# Antibody mutations against an Alteromonas DUF1090 protein

The target is a DUF1090 family protein from Alteromonas, or possibly one domain of it. Its site combines helical surfaces with neighbouring loops.

Target sequence: MNKTTISLFLFLVSTTTLAKDSFTPSDYACAGIEKRIDHINSRMRAGYSTKEGERLKQELRALKKQRDMCKKKGFAV

Starting antibody Fv: VH: QVQLVQSGAEVKKPGASVKVSCKAFGYTSVFSGIHWVRQAPGQGLEWVGWIAMQIGFQRYAQKFQGRVTMTRDTSISTAYMELSRLRSDDTAVYYCARRYYDNDLFDVSWGQGTMVTVSS VL: DIQMTQSPSSVSASVGDRVTIACQASQYVNNNLNWYQQRPGKAPQLLIYKASNLKSGVPSRFSGSGSGTDFTLTINSLQPEDFATYYCQQILRYPFTFGGGTKLEIK

The predicted pose of the binder on its target:
Amino acid sequence: MNKTTISLFLFLVSTTTLAKDSFTPSDYACAGIEKRIDHINSRMRAGYSTKEGERLKQELRALKKQRDMCKKKGFAV
Amino acid sequence: QVQLVQSGAEVKKPGASVKVSCKAFGYTSVFSGIHWVRQAPGQGLEWVGWIAMQIGFQRYAQKFQGRVTMTRDTSISTAYMELSRLRSDDTAVYYCARRYYDNDLFDVSWGQGTMVTVSS
Amino acid sequence: DIQMTQSPSSVSASVGDRVTIACQASQYVNNNLNWYQQRPGKAPQLLIYKASNLKSGVPSRFSGSGSGTDFTLTINSLQPEDFATYYCQQILRYPFTFGGGTKLEIK
Repeated sequence: MNKTTISLFLFLVSTTTLAKDSFTPSDYACAGIEKRIDHINSRMRAGYSTKEGERLKQELRALKKQRDMCKKKGFAV
Repeated sequence: QVQLVQSGAEVKKPGASVKVSCKAFGYTSVFSGIHWVRQAPGQGLEWVGWIAMQIGFQRYAQKFQGRVTMTRDTSISTAYMELSRLRSDDTAVYYCARRYYDNDLFDVSWGQGTMVTVSS
Repeated sequence: DIQMTQSPSSVSASVGDRVTIACQASQYVNNNLNWYQQRPGKAPQLLIYKASNLKSGVPSRFSGSGSGTDFTLTINSLQPEDFATYYCQQILRYPFTFGGGTKLEIK
């Protein structure tokens, strides 16, 4: 069983692979991804610590990948 | 913790419209989505549609397309569902349910339901 | 539309029993399946999301399994508060259709 530890390392151990393996496009899962991306970009313009910046950039990369997967499968984002 | 409070019961005649409100109290996120689900007496659950509170994006089940309109007023944290050209088979309890669409936490909250009765 | 078929439509059981409820989708939905509990006169409550994940605060006697088109909700060691109606819902494609429900009654 991949435990909560794997959930905690979802984007660190093998961020691209874990994000790919853990995300399955659907009308439910894809809703609002574009707005989440916009929110992170707004946060990054407002200023952040180096540590916070790394988390934001990692989340942004994951969301952009998820957005691409949603669009390829024909789900609205 | 979010609580959803819906407007009171409505009695309508066929051909009329009804507008049900769903107000969120407590902590909310700009990424709140409000789903509407109805339940006819003694029957199962039926998904009507949803609206994203921040951007107003909405999607309706095809059977309601053209008769349902979902709107929101973000300044008072309230979503609305309006159903027009009512028929007797629209008699049901209408529930709103809040889901955040910006995370995978499954903190789904339900309103208490609004009984809409359509009779001549 | 993806149709969701639940079986049985009703079941009588005793406190302490194990009950299984089946849900079948008319099309492949992967693991995009939620389970809800509805007590009489109350709004539904989410029990299980994405086929097998317990919502926070739901007792561990509830479990979900399956993927694709065939899903099962299992309640181990029934308690008095578990006598309710249970619904599955697919969340892959609009409209997010529910099953017809399974009423669990005390024997």

Numbering runs sequentially along each chain. All structures and outcomes are computed predictions, and binding has not been measured. Each mutant is compared with its parent, the best design so far, which carries forward unless replaced.

## Light Leu92Asn and Tyr94Arg

Problem: Light Leu92 touches target Ser26 and Phe75, light Tyr94 lies against target Asp27, and both backbones hydrogen-bond to that aspartate. What do Leu92Asn and Tyr94Arg do?

Solution: The pair is expected to reduce affinity sharply, and no reliable pose emerges. Lost packing may unsettle the backbone bonds, though neither mutation is isolated.

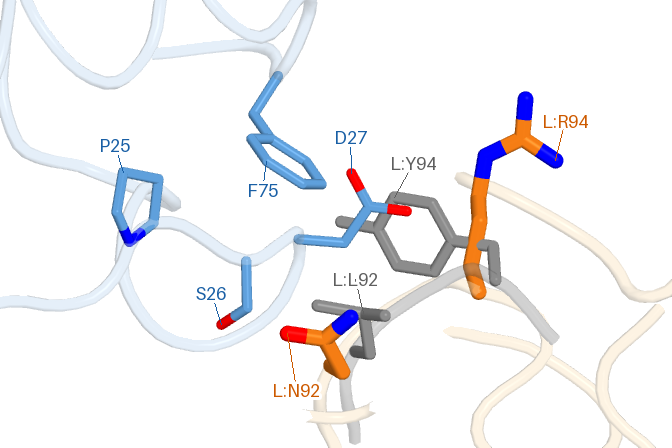
Light Leu92Asn and Tyr94Arg overlaid on the parent's pose near target Asp27 and Phe75, with old side chains gray, new ones orange and target residues blue. In every panel, a dashed line is a polar contact in that particular model; the description keeps to bonds found in a majority of the models.

## Heavy Phe31Tyr and Asp107Asn

Problem: Heavy Phe31 rests against target Arg36 and His39, while heavy Asp107 has no consistent contact. How do Phe31Tyr and Asp107Asn fare?

Solution: By the model, the mutant is less likely to bind, and its placement is uncertain. Either the added hydroxyl or the lost charge could be responsible.

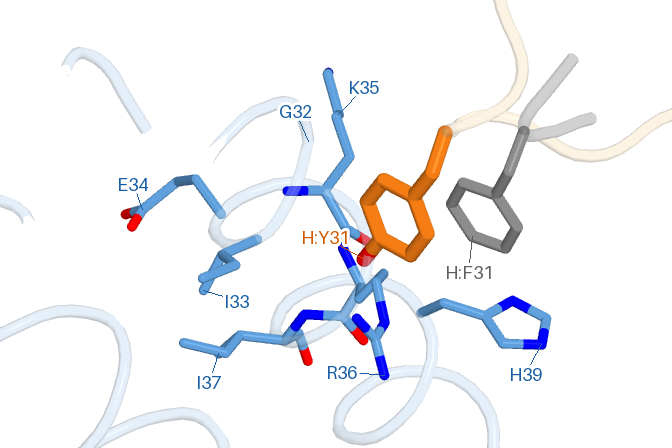
Heavy Phe31Tyr overlaid near target Arg36 and His39.

## Light Arg93Ser

Problem: Light Arg93 lies against target Phe75. What follows from Arg93Ser?

Solution: This mutation is expected to reduce affinity. The new contacts are uncertain, but serine probably lacks the reach to cover the aromatic ring.

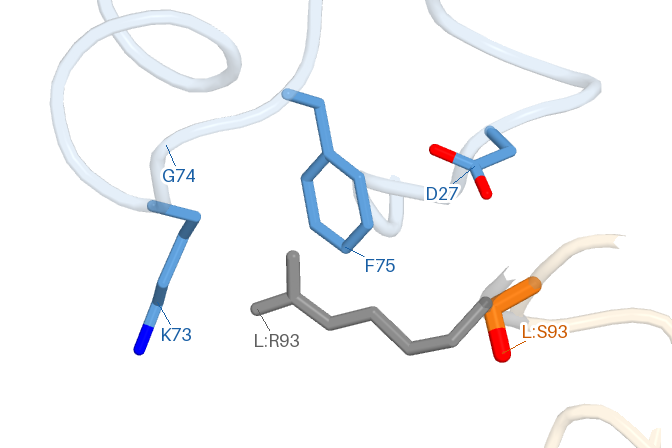
Light Arg93Ser near target Asp27 and Phe75.

## Light Ile91Phe and Arg93Gly

Problem: Light Ile91 touches target Tyr28, and light Arg93 touches target Phe75. What happens with Ile91Phe and Arg93Gly?

Solution: Binding becomes far less likely in the model, with no dependable pose. Phenylalanine may crowd target Tyr28, while glycine removes a side chain and may loosen the loop.

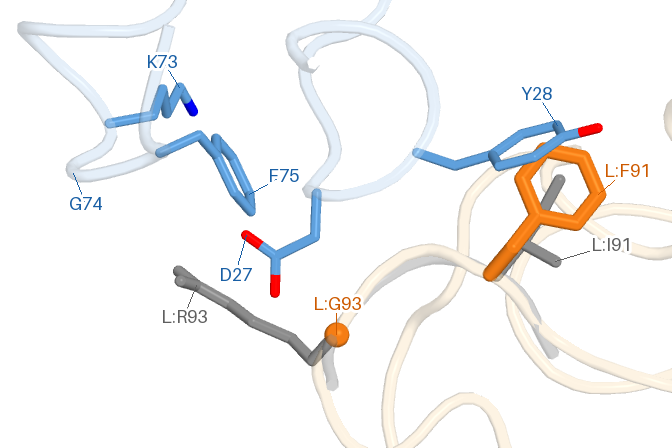
Light Ile91Phe and Arg93Gly overlaid near target Tyr28 and Phe75.

## Heavy Tyr101Asn and light Arg93Phe

Problem: Heavy Tyr101 grazes target Ala31 and Arg36, and light Arg93 meets target Phe75. How do Tyr101Asn and Arg93Phe compare?

Solution: Together they are expected to reduce affinity. The pose is unresolved, and either the ring removed or the ring added could carry the cost.

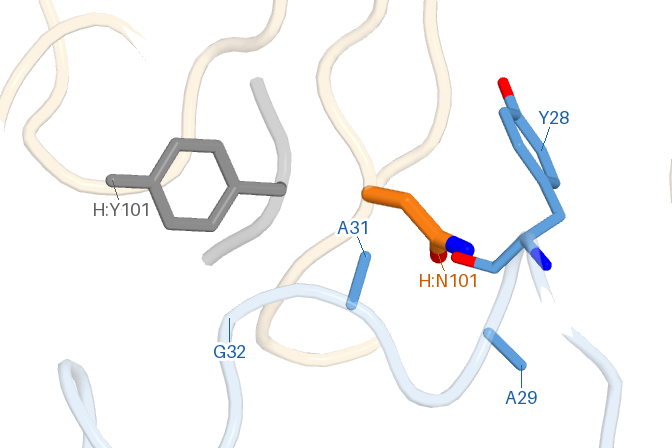
Heavy Tyr101Asn overlaid near target Tyr28 and Ala31.

## Light Leu92Lys and Arg93Phe

Problem: Light Leu92 and Arg93 both contact target Phe75. What comes of Leu92Lys with Arg93Phe?

Solution: The model finds this mutant less likely to bind and cannot place it reliably. Moving the positive charge back one position may spoil the fit around target Phe75.

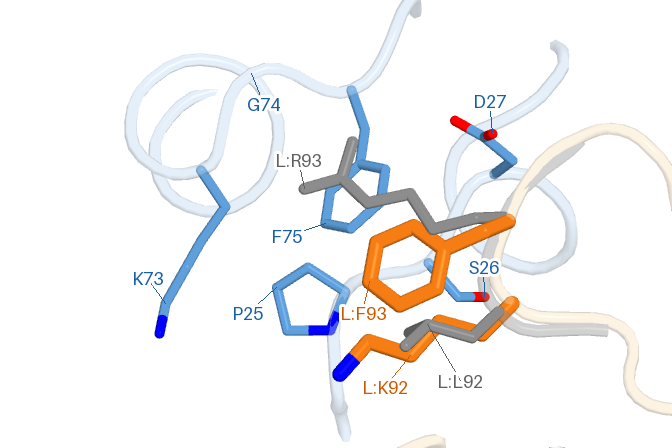
Light Leu92Lys and Arg93Phe overlaid near target Ser26 and Phe75.

## Light Ile91Val and Phe96Lys

Problem: Light Ile91 touches target Tyr28, and light Phe96 covers target Asp27 and Tyr28. What do Ile91Val and Phe96Lys change?

Solution: A large reduction in affinity is expected, without a trustworthy pose. Lysine plausibly cannot replace the aromatic packing, although the smaller valine may contribute.

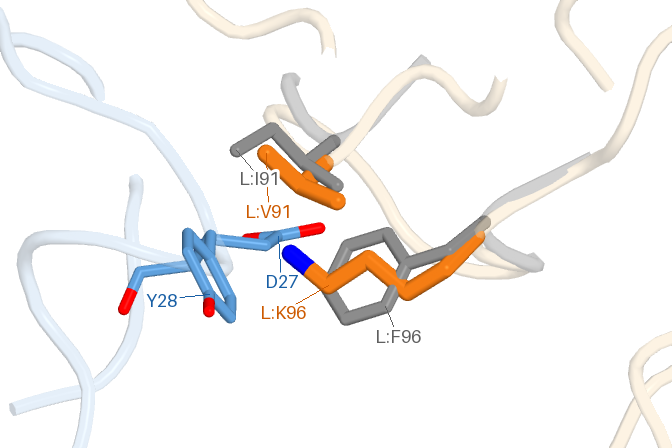
Light Ile91Val and Phe96Lys overlaid near target Asp27 and Tyr28.

## Light Arg93Asn

Problem: Light Arg93 sits against target Phe75. What is the effect of Arg93Asn?

Solution: The mutant is far less likely to bind, by the model, and its contacts are uncertain. Lost length or charge probably matters, but why asparagine fares worse than serine is unexplained.

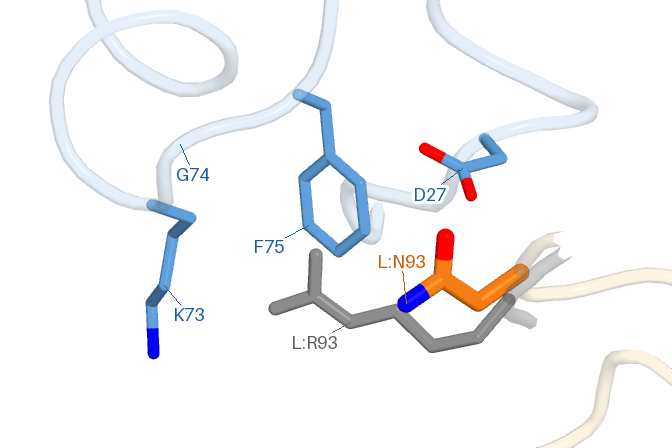
Light Arg93Asn overlaid near target Asp27 and Phe75.

## Heavy Asp104Thr and light Ile91Asp

Problem: Heavy Asp104 has no consistent contact, while light Ile91 rests on target Tyr28. How do Asp104Thr and Ile91Asp fare?

Solution: They are expected to enhance affinity greatly, and this mutant becomes the parent. Heavy Thr104 has no regular partner, and light Asp91 only brushes target Ser26 and Tyr28. The pose shifts, however: target Tyr28 gains a hydrogen bond with heavy His35 and packing with heavy Trp50. Heavy Arg99 now bonds to that tyrosine through its own backbone, while heavy Phe31 leaves target His39. Better seating of the tyrosine may explain the gain, which cannot be assigned to either mutation alone.

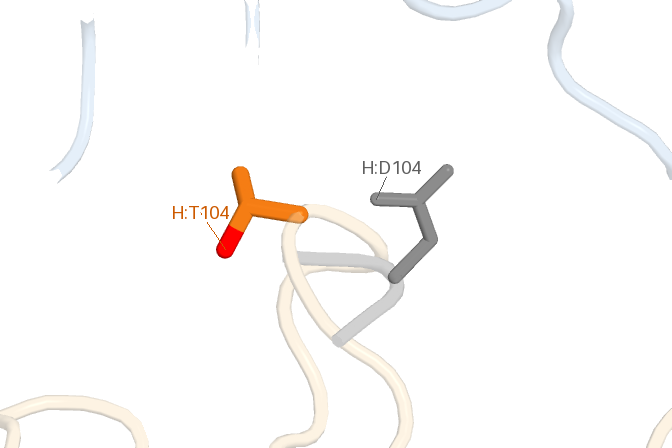
Heavy Asp104Thr, with the old binder overlaid on the new pose.

## Heavy Tyr101Phe and light Asn30Asp

Problem: Heavy Tyr101 now lies against target Tyr28, and light Asn30 grazes target Thr24. What do Tyr101Phe and Asn30Asp do?

Solution: The pair is expected to reduce affinity. Heavy Phe101 touches target Tyr28 and Arg36, adding a backbone hydrogen bond to the former, while light Asp30 stays peripheral. These contacts do not explain the loss.

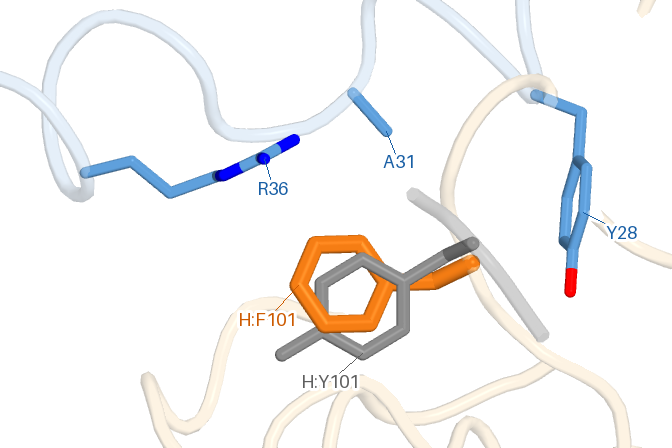
Heavy Tyr101Phe near target Tyr28, Ala31 and Arg36.

## Heavy Arg99Val and light Arg93Phe

Problem: Heavy Arg99 holds target Tyr28 through packing and a backbone hydrogen bond. Light Arg93 touches target Phe75 and bonds to the backbone of target Gly74. What follows from Arg99Val and Arg93Phe?

Solution: By the model, binding is much less likely, and no clear pose forms. Both replacements lack arginine's reach and polar tip, which may weaken two parts of the interface.

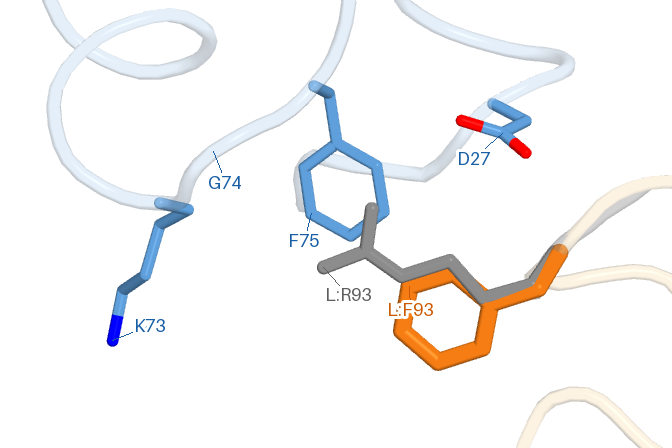
Light Arg93Phe overlaid near target Gly74 and Phe75.

## Heavy Ile55Asp

Problem: Heavy Ile55 nestles against target Gly32, Lys35 and Arg36, its backbone hydrogen-bonding to the lysine. What does Ile55Asp do?

Solution: It is expected to reduce affinity greatly, leaving the pose uncertain. Despite its positive charges, this patch apparently prefers hydrophobic packing along the stems of its side chains.

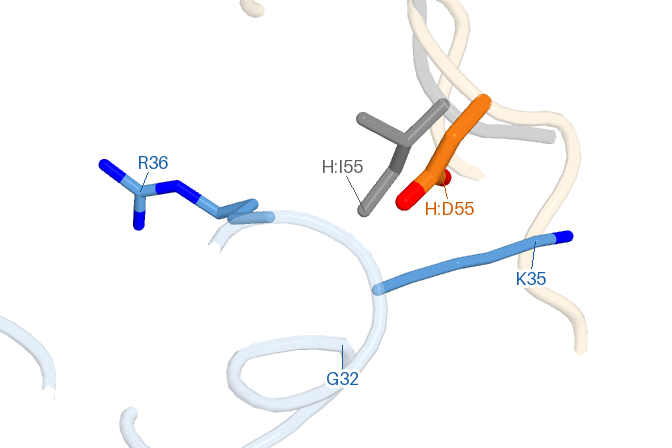
Heavy Ile55Asp overlaid near target Gly32, Lys35 and Arg36.

## Heavy Asn103Gln and light Asp91Thr

Problem: Heavy Asn103 contacts target Ala29, and light Asp91 skims target Ser26 and Tyr28. How do Asn103Gln and Asp91Thr compare?

Solution: This mutant is less likely to bind, by the model. The pose shifts, but both positions keep their partners, so the cause is unclear.

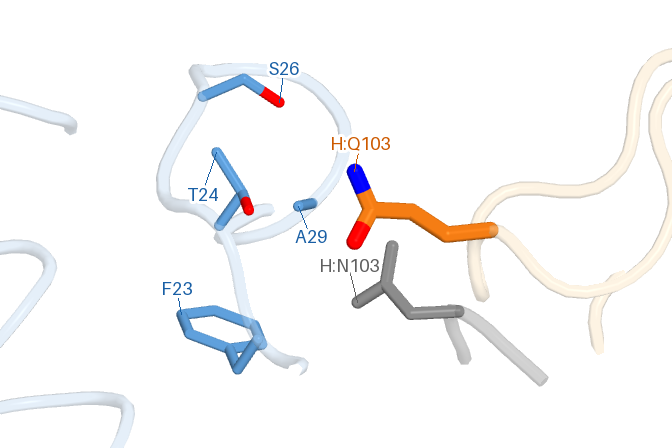
Heavy Asn103Gln near target Thr24 and Ala29.

## Heavy Gly56Asp and Tyr101Phe

Problem: Heavy Gly56 has no regular partner, and heavy Tyr101 touches target Tyr28. What happens with Gly56Asp and Tyr101Phe?

Solution: The mutations are expected to enhance affinity, and both carry forward. The heavy Asp56 backbone hydrogen-bonds to target Lys35, and heavy Phe101 spans target Tyr28 and Arg36. Heavy Phe31 gains target His39 and Ile40. A backbone bond to target Tyr28 appears at heavy Gly33 and disappears at heavy Tyr100, while light Arg93 loses its bond to target Gly74. Broader helix contact may be the benefit. Since heavy Tyr101Phe also appears in a losing pair, its companion mutation seems to matter.

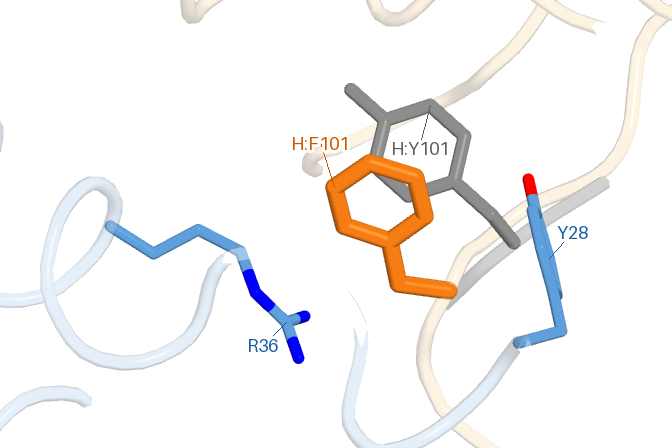
Heavy Tyr101Phe near target Tyr28 and Arg36.

## Heavy Phe31Ser and Arg99Asn

Problem: Heavy Phe31 covers target Arg36, His39, Ile40 and Glu59, while heavy Arg99 holds target Tyr28. What do Phe31Ser and Arg99Asn change?

Solution: The model makes binding less likely. Heavy Ser31 merely grazes target Arg36, and heavy Asn99 keeps its packing but loses the backbone bond. The pose shifts, shedding further contacts with target Arg36 and His39. The missing ring is a plausible cause, though it is not isolated.

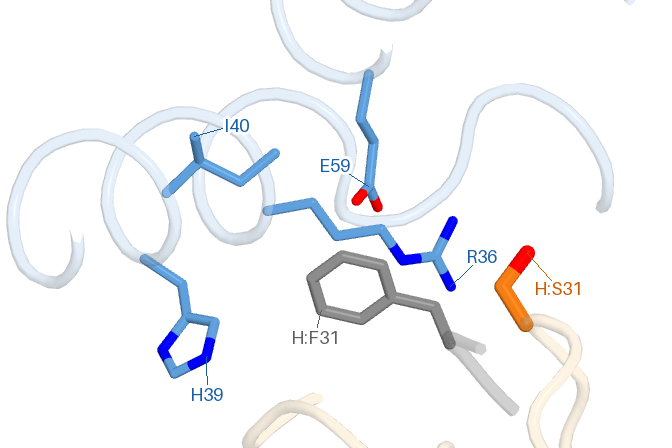
Heavy Phe31Ser near target Arg36, His39, Ile40 and Glu59.

## Heavy Arg99Ala and light Asn30Asp

Problem: Heavy Arg99 touches and hydrogen-bonds to target Tyr28, and light Asn30 brushes target Thr24. How do Arg99Ala and Asn30Asp fare?

Solution: Reduced affinity is expected. Local contacts survive, but the pose moves: heavy Phe31 loses target His39 and Ile40, and heavy Gln54 loses its backbone bond to that histidine. Arginine may help orient the antibody, or light Asp30, present in two losing mutants, may be unfavorable.

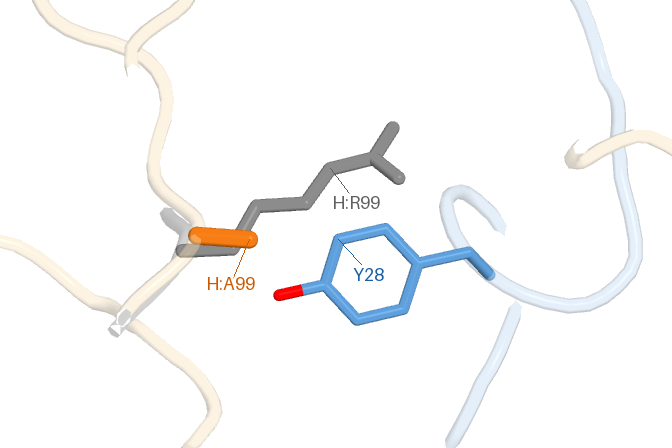
Heavy Arg99Ala near target Tyr28, with the old binder overlaid.

## Heavy Tyr100Pro

Problem: Heavy Tyr100 only skims target Tyr28. What does Tyr100Pro do?

Solution: The mutant is more likely to bind, by the model, and becomes the parent. Proline also makes little contact, but heavy Asp102 gains a hydrogen bond to target Gln66, heavy Asn103 meets target Thr24, and heavy Thr104 meets target Phe23. Proline's restricted backbone probably shapes the loop to present these neighbours.

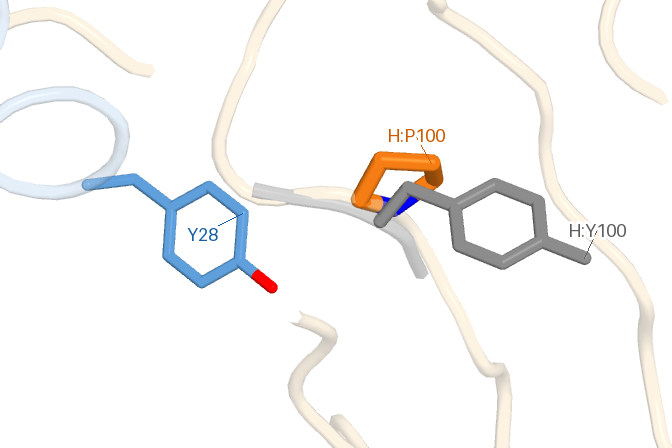
Heavy Tyr100Pro near target Tyr28.

## Light Tyr94Asn

Problem: Light Tyr94 engages target Asp27 through packing and hydrogen bonds. What follows from Tyr94Asn?

Solution: Predicted affinity is about unchanged, and the parent stays. Light Asn94 keeps the packing and its own backbone bond but loses the bond to the target's backbone, while light Arg93 gains packing against target Asp27. The ring appears dispensable.

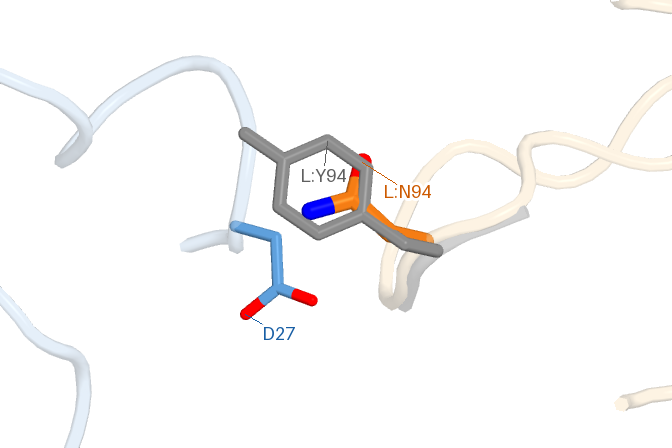
Light Tyr94Asn near target Asp27, with the old binder overlaid.

## Heavy Gly56Asp, Tyr100Pro, Tyr101Phe and Asp104Thr with light Ile91Asp

The best design carries these five mutations. By the model, it is far more likely to bind than the start, and its interface is confidently predicted.

Final sequence: VH: QVQLVQSGAEVKKPGASVKVSCKAFGYTSVFSGIHWVRQAPGQGLEWVGWIAMQIDFQRYAQKFQGRVTMTRDTSISTAYMELSRLRSDDTAVYYCARRPFDNTLFDVSWGQGTMVTVSS VL: DIQMTQSPSSVSASVGDRVTIACQASQYVNNNLNWYQQRPGKAPQLLIYKASNLKSGVPSRFSGSGSGTDFTLTINSLQPEDFATYYCQQDLRYPFTFGGGTKLEIK

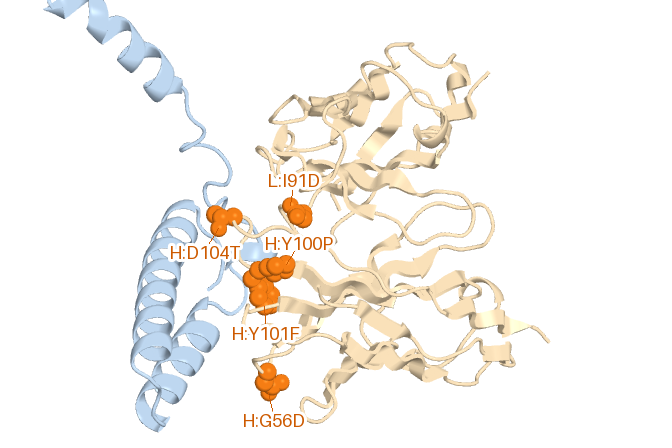
The final complex, with the target pale blue, the antibody pale orange and side chains that differ from the start as orange spheres.

The predictions favor a binder built around target Asp27 and Tyr28. Heavy Trp50, heavy Phe101 and light Phe96 surround the tyrosine with rings, while heavy His35 and Arg99 add packing and hydrogen bonds. The backbones of light residues 92 and 94 hold the aspartate. Light Arg93 forms a salt bridge with it and joins hydrophobic light Leu92 against target Phe75.

Along the helix bearing target Lys35 and Arg36, the model favors aromatic heavy Phe31 and hydrophobic heavy Ile55, with heavy Asp56 alongside. Heavy Pro100 seems to help through loop shape, and light Asp91 with heavy Thr104 through the overall pose.

The clearest things to avoid are shortening light Arg93 and putting an acid at heavy position 55. Paired mutations also argue, less directly, against replacing heavy Phe31, heavy Arg99, light Leu92 or light Phe96.